# A nanobody against a response regulatory domain

The starting design is a nanobody (VHH) that sits on a largely helical face of its target, a response regulatory domain-containing protein. Every structure and binding outcome here comes from computation, not experiment.

Target: MQGKKIMICDDDDSILEVLQMMLEIDGHTVFLENNSTNLIKQISNINPDILLMDLWMPVLSGDQLLRTIRTTDELKDLPVIILSASVDGKEIANSAGADMFIAKPFDMDDVSSGVEKLLSV

Starting design: EVQLVESGGGLVQPGGSLTLSCAASGFIESIQIMAWYRQAPGKKRELVAFIDDDGSAKYMDSVKGRFTISRDNAKNSVYLQMNSLRAEDTAVYYCAALNEETMRFSWGQGTLVTVSS

In silico complex, binder last:
């Protein structure tokens, strides 16, 4: 199957819908999560090929979730792109172990290209 | 604020053709992407196709080769040419415009397309 499973976590439903549009059109299966506290369970259930994740979310932030991912043996190699509106977000994302950082607002090509780069097979 | 007005829906036989139009008006300065979505009875709204301001068009697999999206930037309008229509294409079709500053869609009220013998 050419399409990949993409998990997207962002508490802003509008961002989720835009990212879904960008990635479904490329043939991927997209899974949306708007509640950061559900994310680890959803990753375990779905076993996505890549995670796109916002940094600033209620309850659990993206850097906290990413640290949990990187210290969990089954999940530690999951490719992760962090999306954030903040320049400080890039340094925080890299420190937490992100594979890529994309600034908000994002260009459609940057998201598509980033996903393809990290999923290159 | 952006207003979107769809037109062109109607009843058509399987194998037939129909062209949908959508005109955008109001505060349109931040719109780069225009799209068509559809919602069949009892189903979630789904993407059909989108087109950016340079004319680059993309399609979901279910409509590739049958539908063509096009755009007239001077009229702030987007079109969907639907050919080889099938019963499963029956849906309310919605025009959408993406405000790239807010990353939010504006939506039209929809136009009904019915494909039936």
């Amino acid at each position: 199957m050419q399409g990949k499973k993409i998990m997207i976590c962002d508490d802003d439903d509008s961002i989720l819908e835009v990212l879904q549009m960008m990635l479904e059109i490329d043939g991927h299966t997209v899974f949306l999560e708007n509640n950061s506290t559900n994310l680890i369970k959803q990753i375990s259930n779905i076993n996505p090929d890549i995670l796109l994740m916002d940094l600033w979310m209620p309850v659990l932030s993206g850097d906290q979730l990413l640290r949990t991912i990187r210290t969990t043996d089954e999940l530690k190699d999951l490719p992760v792109i962090i999306l954030s509106a903040s320049v400080d977000g890039k340094e925080i994302a890299n420190s937490a172990g992100a594979d890529m950082f994309i600034a908000k607002p994002f260009d459609m090509d940057d998201v598509s290209s980033g996903v393809e780069k990290l999923l290159s097979v | 604020e952006v207003q979107l007005v769809e037109s062109g829906g109607g009843l058509v036989q399987p194998g037939g053709s129909l062209t949908l139009s959508c005109a955008a008006s109001g505060f349109i300065e931040s719109i780069q992407i225009m799209a068509w979505y559809r919602q069949a009875p009892g189903k979630k709204r789904e993407l059909v196709a989108f087109i950016d301001d340079d004319g680059s068009a993309k399609y979901m697999d279910s409509v590739k080769g049958r539908f063509t999206i096009s755009r007239d930037n001077a009229k702030n309008s987007v079109y969907l040419q639907m050919n080889s229509l099938r019963a499963e294409d029956t849906a309310v079709y919605y025009c959408a415009a993406l405000n790239e500053e807010t990353m939010r869609f504006s939506w039209g009220q929809g136009t009904l397309v019915t494909v039936s013998s």

Numbering runs sequentially along each chain, without an antibody scheme. The binder's Ile33, Leu47, Phe50, Leu98 and Phe105 cover a hydrophobic patch around target Val18, Met21 and Ile25. At its rim, binder Arg45, Lys58 and Arg104 form salt bridges with target Glu17, Asp26 and Asp12, respectively.

All substitutions are in the binder. Each design is built on, and compared with, the best so far, called the baseline.

## CDR3 and CDR1

What is the verdict on serine in place of Arg104?

Prediction: Unfavourable, with much weaker binding. The arginine pairs with target Asp12 and both packs against and hydrogen-bonds to target Ser14. With serine, no reliable pose emerges, probably because a short, neutral side chain cannot reach these partners.

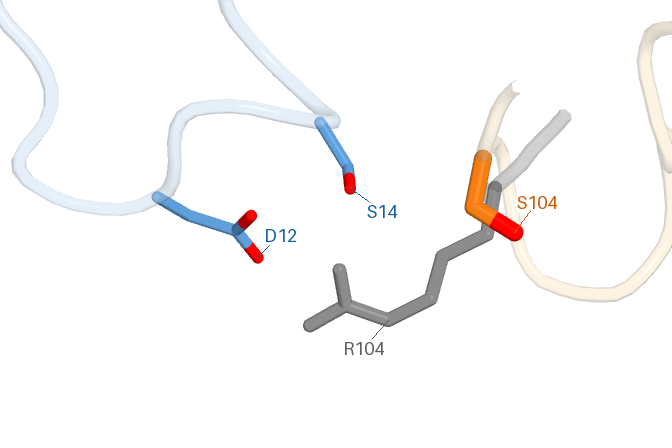
Serine (orange) in place of Arg104 (gray), with target Asp12 and Ser14 (blue). In every panel, a dashed line is a polar contact in that particular model; the description keeps to bonds found in a majority of the models.

Is there cause to worry about threonine in place of Met34?

Prediction: No, it should enhance binding, and this design becomes the baseline. Neither residue touches the target consistently, so the contacts do not explain the gain.

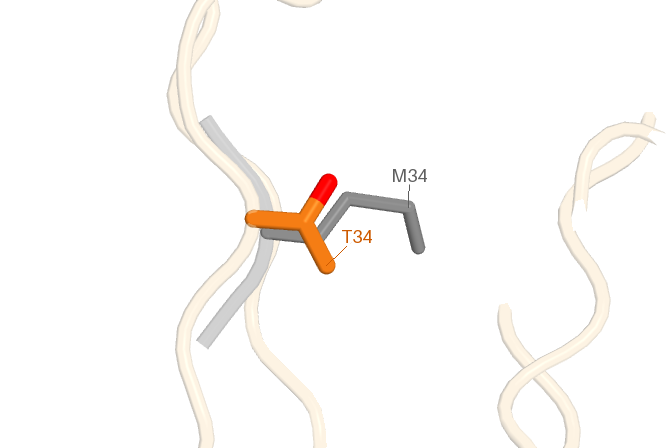
Threonine in place of Met34, with no target residue close enough to draw.

Do serine in place of Leu98 and glutamate in place of Met103 together compromise binding?

Prediction: Yes, severely. Leu98 rests on target Val18, and Met103 on target Ile15, Pro105 and Phe106. The new design cannot be placed with confidence. Polar groups plausibly suit this oily surface poorly, though neither substitution can be blamed individually.

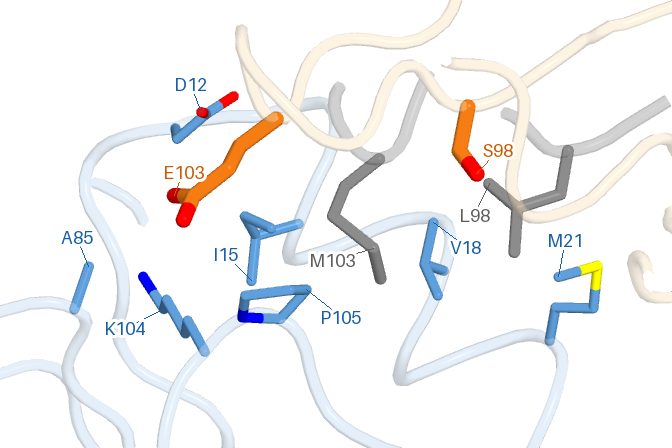
Serine in place of Leu98 and glutamate in place of Met103, with target residues including Ile15, Val18 and Pro105.

## CDR2 and its neighbours

Weaker or stronger: the binder with tyrosine in place of Phe50?

Prediction: Weaker. Phenylalanine contacts target Met21, Ile25 and Met108, whereas tyrosine loses Met108. Its added hydroxyl may be hard to accommodate among these nonpolar side chains.

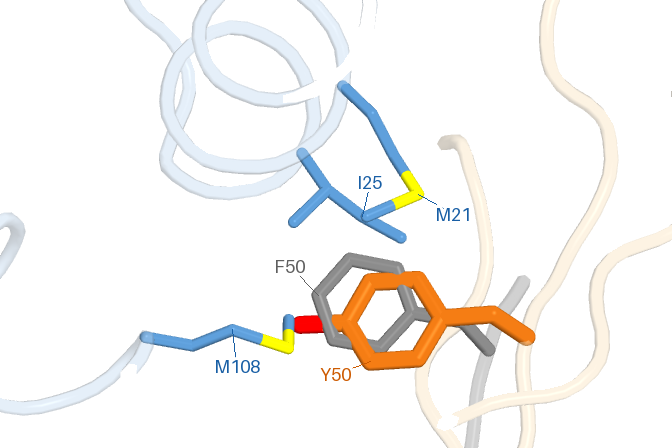
Tyrosine in place of Phe50, with target Met21, Ile25 and Met108.

Up, down or flat: binding with aspartate in place of Tyr59?

Prediction: Sharply down. The tyrosine only grazes target Ile25, yet aspartate leaves no dependable pose. So light a contact hardly explains the loss; the ring may instead support the nanobody's own structure.

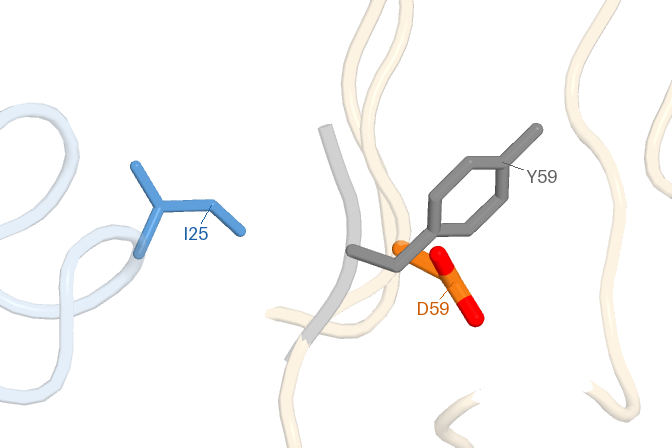
Aspartate in place of Tyr59, laid onto the earlier design's pose, with target Ile25.

Is the design with threonine in place of Asp52 and aspartate in place of Ser56 a poorer binder?

Prediction: No, a better one, and both substitutions join the baseline. Asp52 packs against target Met108, which threonine merely brushes, while position 56 has no lasting contact in either form. Binder Ile33 also loses target Met108, and binder Lys58 its salt bridge to target Asp26. Removing a charge beside methionine might help, but the contacts neither explain the gain nor separate the substitutions.

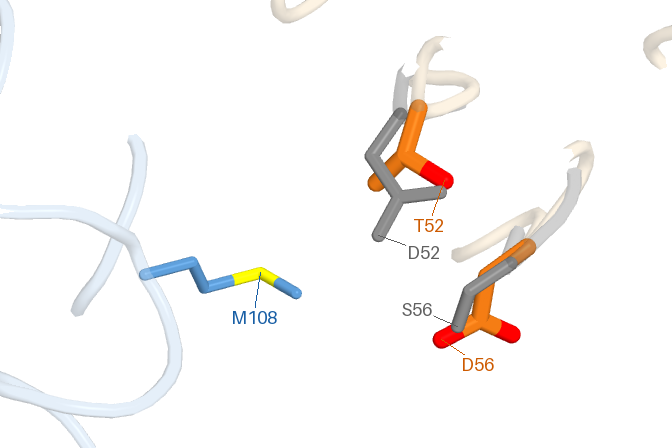
Threonine in place of Asp52 and aspartate in place of Ser56, with target Met108.

What is the verdict on valine in place of Ala35 together with phenylalanine in place of Tyr59?

Prediction: Unfavourable, with far weaker binding. Ala35 lightly touches target Met21, as Tyr59 does target Ile25, and the new design has no convincing pose. Valine's bulk, the missing hydroxyl or both could be responsible.

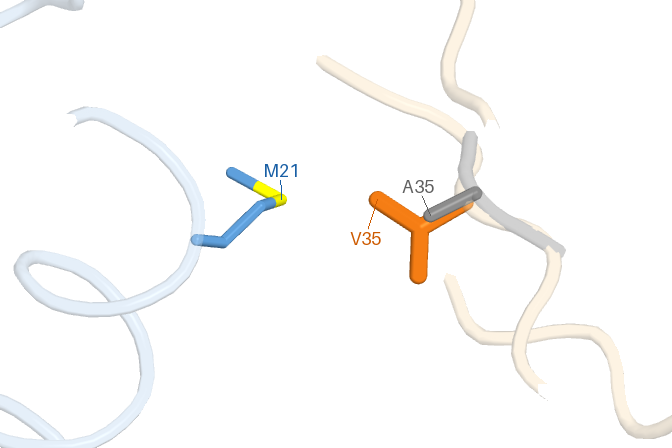
Valine in place of Ala35, laid onto the earlier design's pose, with target Met21.

Should glutamine in place of Thr52 be a concern?

Prediction: Yes, binding is expected to worsen. Glutamine packs against target Met108 where threonine only brushes it, but binder Met60 loses contact with target Glu24. The longer side chain may nudge the binder out of its preferred seating.

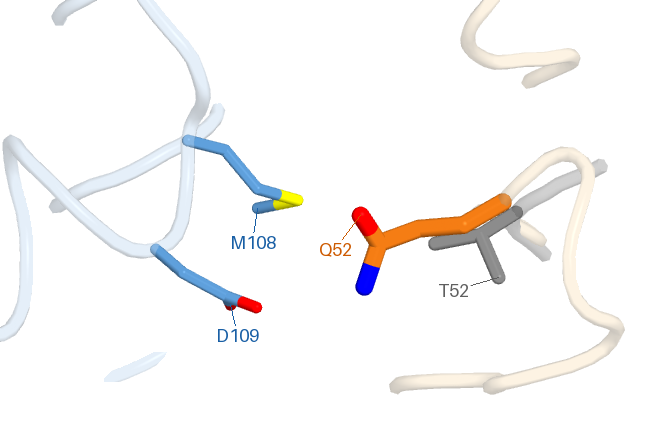
Glutamine in place of Thr52, with target Met108 and Asp109.

## Along the target helix

Does glutamate in place of Phe105 compromise binding relative to the baseline?

Prediction: Yes, greatly. The ring lies across target Glu17, Val18 and Met21, and with glutamate the binder's placement becomes uncertain. The substitution likely removes hydrophobic cover while bringing like charges together.

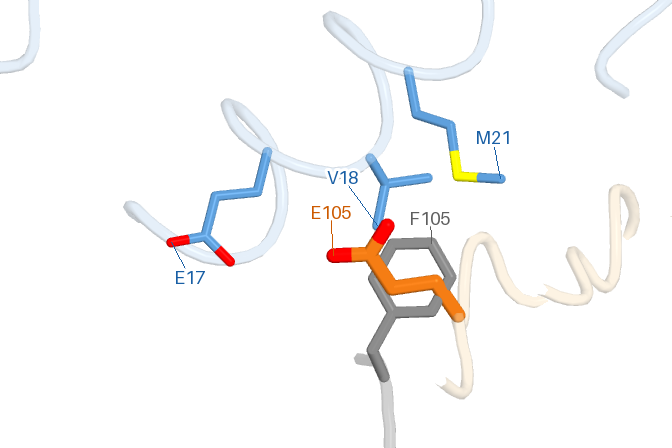
Glutamate in place of Phe105, with target Glu17, Val18 and Met21.

Weaker or stronger: the binder with glutamate in place of Tyr59?

Prediction: Much weaker. Tyrosine's faint contact with target Ile25 gives way to no trustworthy pose. Both acidic replacements fare badly, suggesting that losing the tyrosine, adding negative charge or both are costly here.

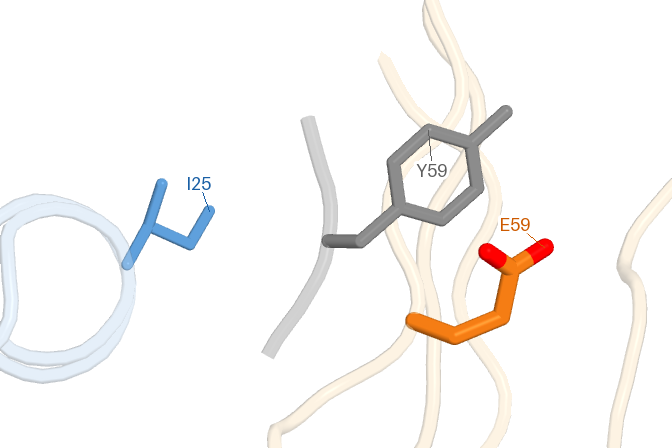
Glutamate in place of Tyr59, with target Ile25.

Up, down or flat: binding with leucine in place of Phe105?

Prediction: Far down. Phenylalanine spans target Glu17, Val18 and Met21, while leucine yields no reliable complex. Since leucine fails as glutamate does, hydrophobicity alone seems insufficient, and the broad, flat ring probably matters.

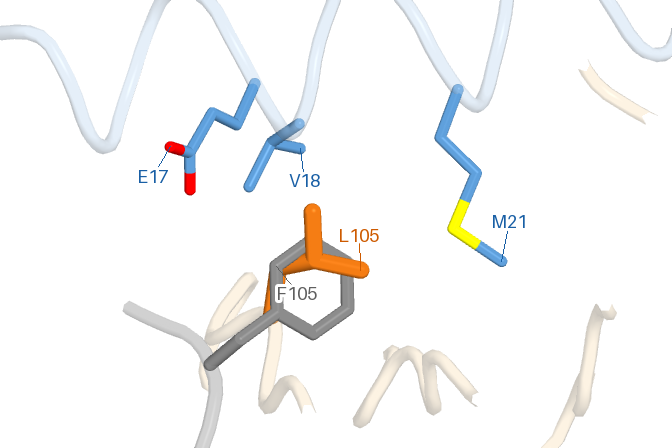
Leucine in place of Phe105, with target Glu17, Val18 and Met21.

Is the design with methionine in place of Ala35 a poorer binder than the baseline?

Prediction: Yes, a much poorer one. Alanine just reaches target Met21, and with methionine the binder cannot be confidently positioned. Limited room would account for this and also fit the earlier design containing valine.

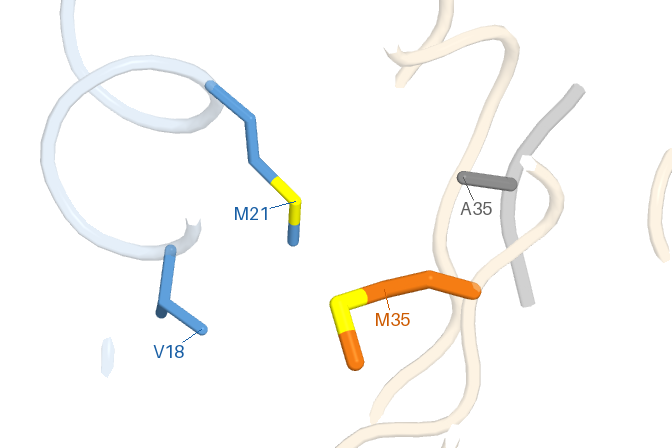
Methionine in place of Ala35, with target Val18 and Met21.

What is the verdict on arginine in place of Leu98?

Prediction: Unfavourable, with much weaker binding. Leucine sits against target Val18, whereas arginine forms a salt bridge with target Asp26 in a different pose. That ion pair apparently cannot make up for disturbing the original hydrophobic fit.

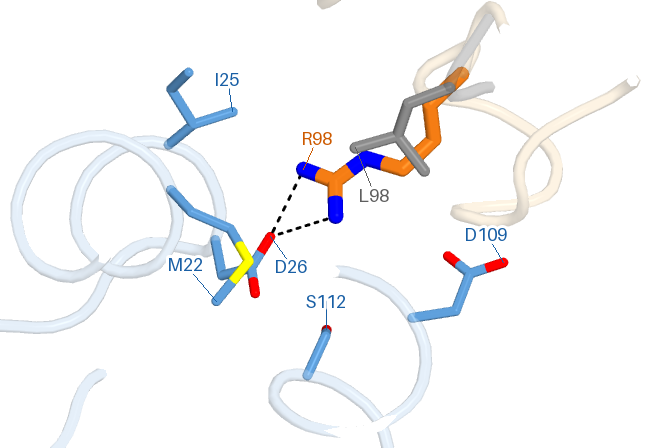
Arginine in place of Leu98, with the old binder laid onto the new pose near target Met22, Ile25 and Asp26.

## Around target Pro105 and Met108

Is there reason to worry about arginine in place of Glu100?

Prediction: No, it should strengthen binding, and it is carried into the baseline. Both side chains only skim target Pro105. However, binder Gln32 gains packing against target Asp107 and a hydrogen bond to the backbone of target Met108. The benefit therefore looks indirect, perhaps aided by positive charge facing an acidic surface.

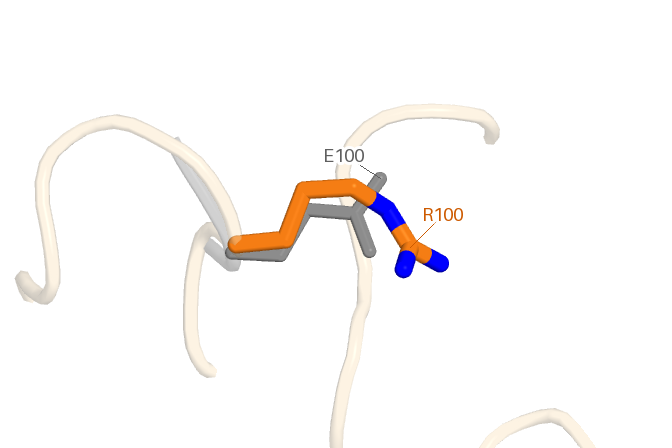
Arginine in place of Glu100, with no target residue close enough to draw.

Does isoleucine in place of Lys58 compromise binding?

Prediction: Yes, badly. In the baseline, lysine lies along target Ile25 and Met108; isoleucine gives no credible pose. A branched, neutral side chain may lack both the reach and the charge that suit this spot near target Asp26.

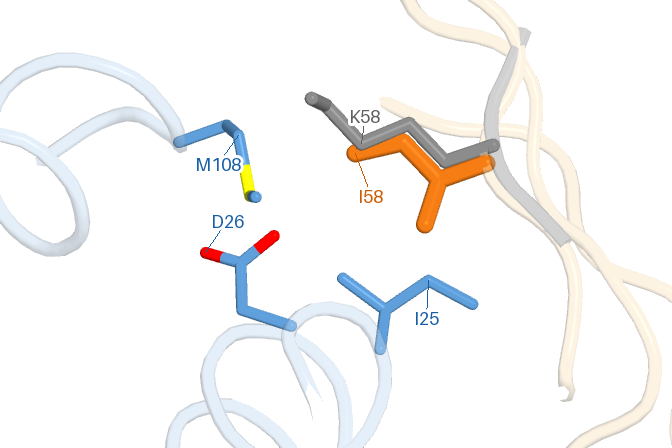
Isoleucine in place of Lys58, laid onto the earlier design's pose, with target Ile25, Asp26 and Met108.

Weaker or stronger: the binder with leucine in place of Phe50?

Prediction: Stronger, making this the new baseline. Leucine keeps the contacts with target Met21, Ile25 and Met108, and binder Ile33 regains target Met108. Together with tyrosine's decline, this suggests that a smaller, wholly nonpolar side chain fits more comfortably.

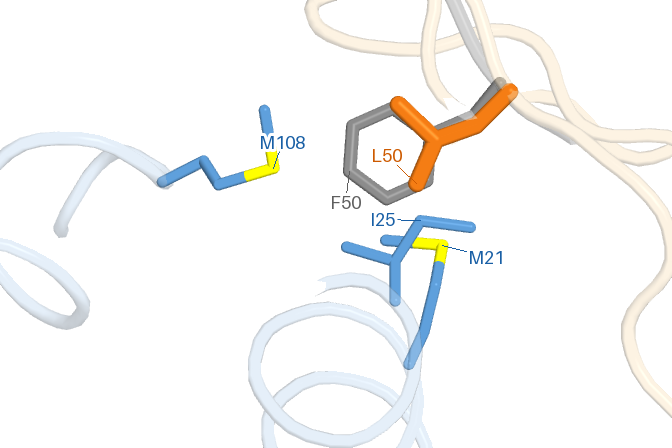
Leucine in place of Phe50, with target Met21, Ile25 and Met108.

## The whole interface

The best design carries Thr34, Leu50, Thr52, Asp56 and Arg100. It is predicted to bind far better than the starting design, and its interface is modelled with confidence.

Final design: EVQLVESGGGLVQPGGSLTLSCAASGFIESIQITAWYRQAPGKKRELVALITDDGDAKYMDSVKGRFTISRDNAKNSVYLQMNSLRAEDTAVYYCAALNRETMRFSWGQGTLVTVSS

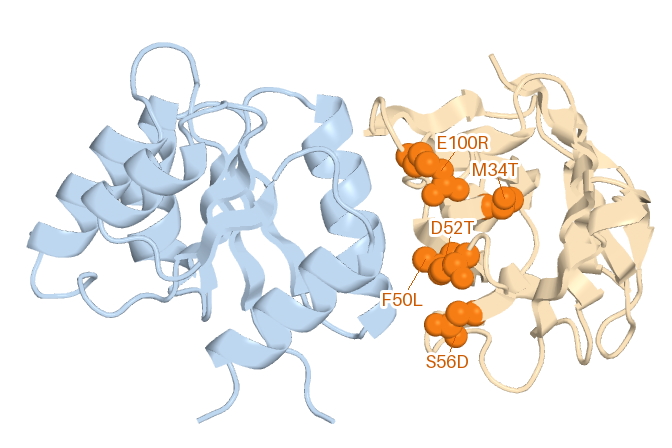
The final complex, with the target in pale blue, the binder in pale orange and the side chains that differ from the start as orange spheres.

What does this target want from a binder?

The predictions favour closely fitted hydrophobic cover over target Val18, Met21, Ile25 and Met108, supplied by binder Ile33, Leu47, Leu50, Leu98 and Phe105. Binder Met103 extends it to target Ile15, Pro105 and Phe106. Shape matters locally: leucine is preferred to phenylalanine at binder position 50, and the reverse holds at 105.

At the rim they favour long, basic side chains. In the final model, binder Arg45 and Lys58 pair with target Glu17 and Asp26, while binder Arg104 hydrogen-bonds to target Ser14 without its initial salt bridge. Binder Gln32 hydrogen-bonds to the backbone of target Phe106 and Met108.

Among binder residues with little direct contact, they favour Thr34, Arg100, the Thr52 and Asp56 pair, and retaining Ala35 and Tyr59. They disfavour bulk at binder position 35, tyrosine at 50, glutamine at 52, acids at 59, charge at 98 or 105, and shorter, neutral side chains at 58 or 104.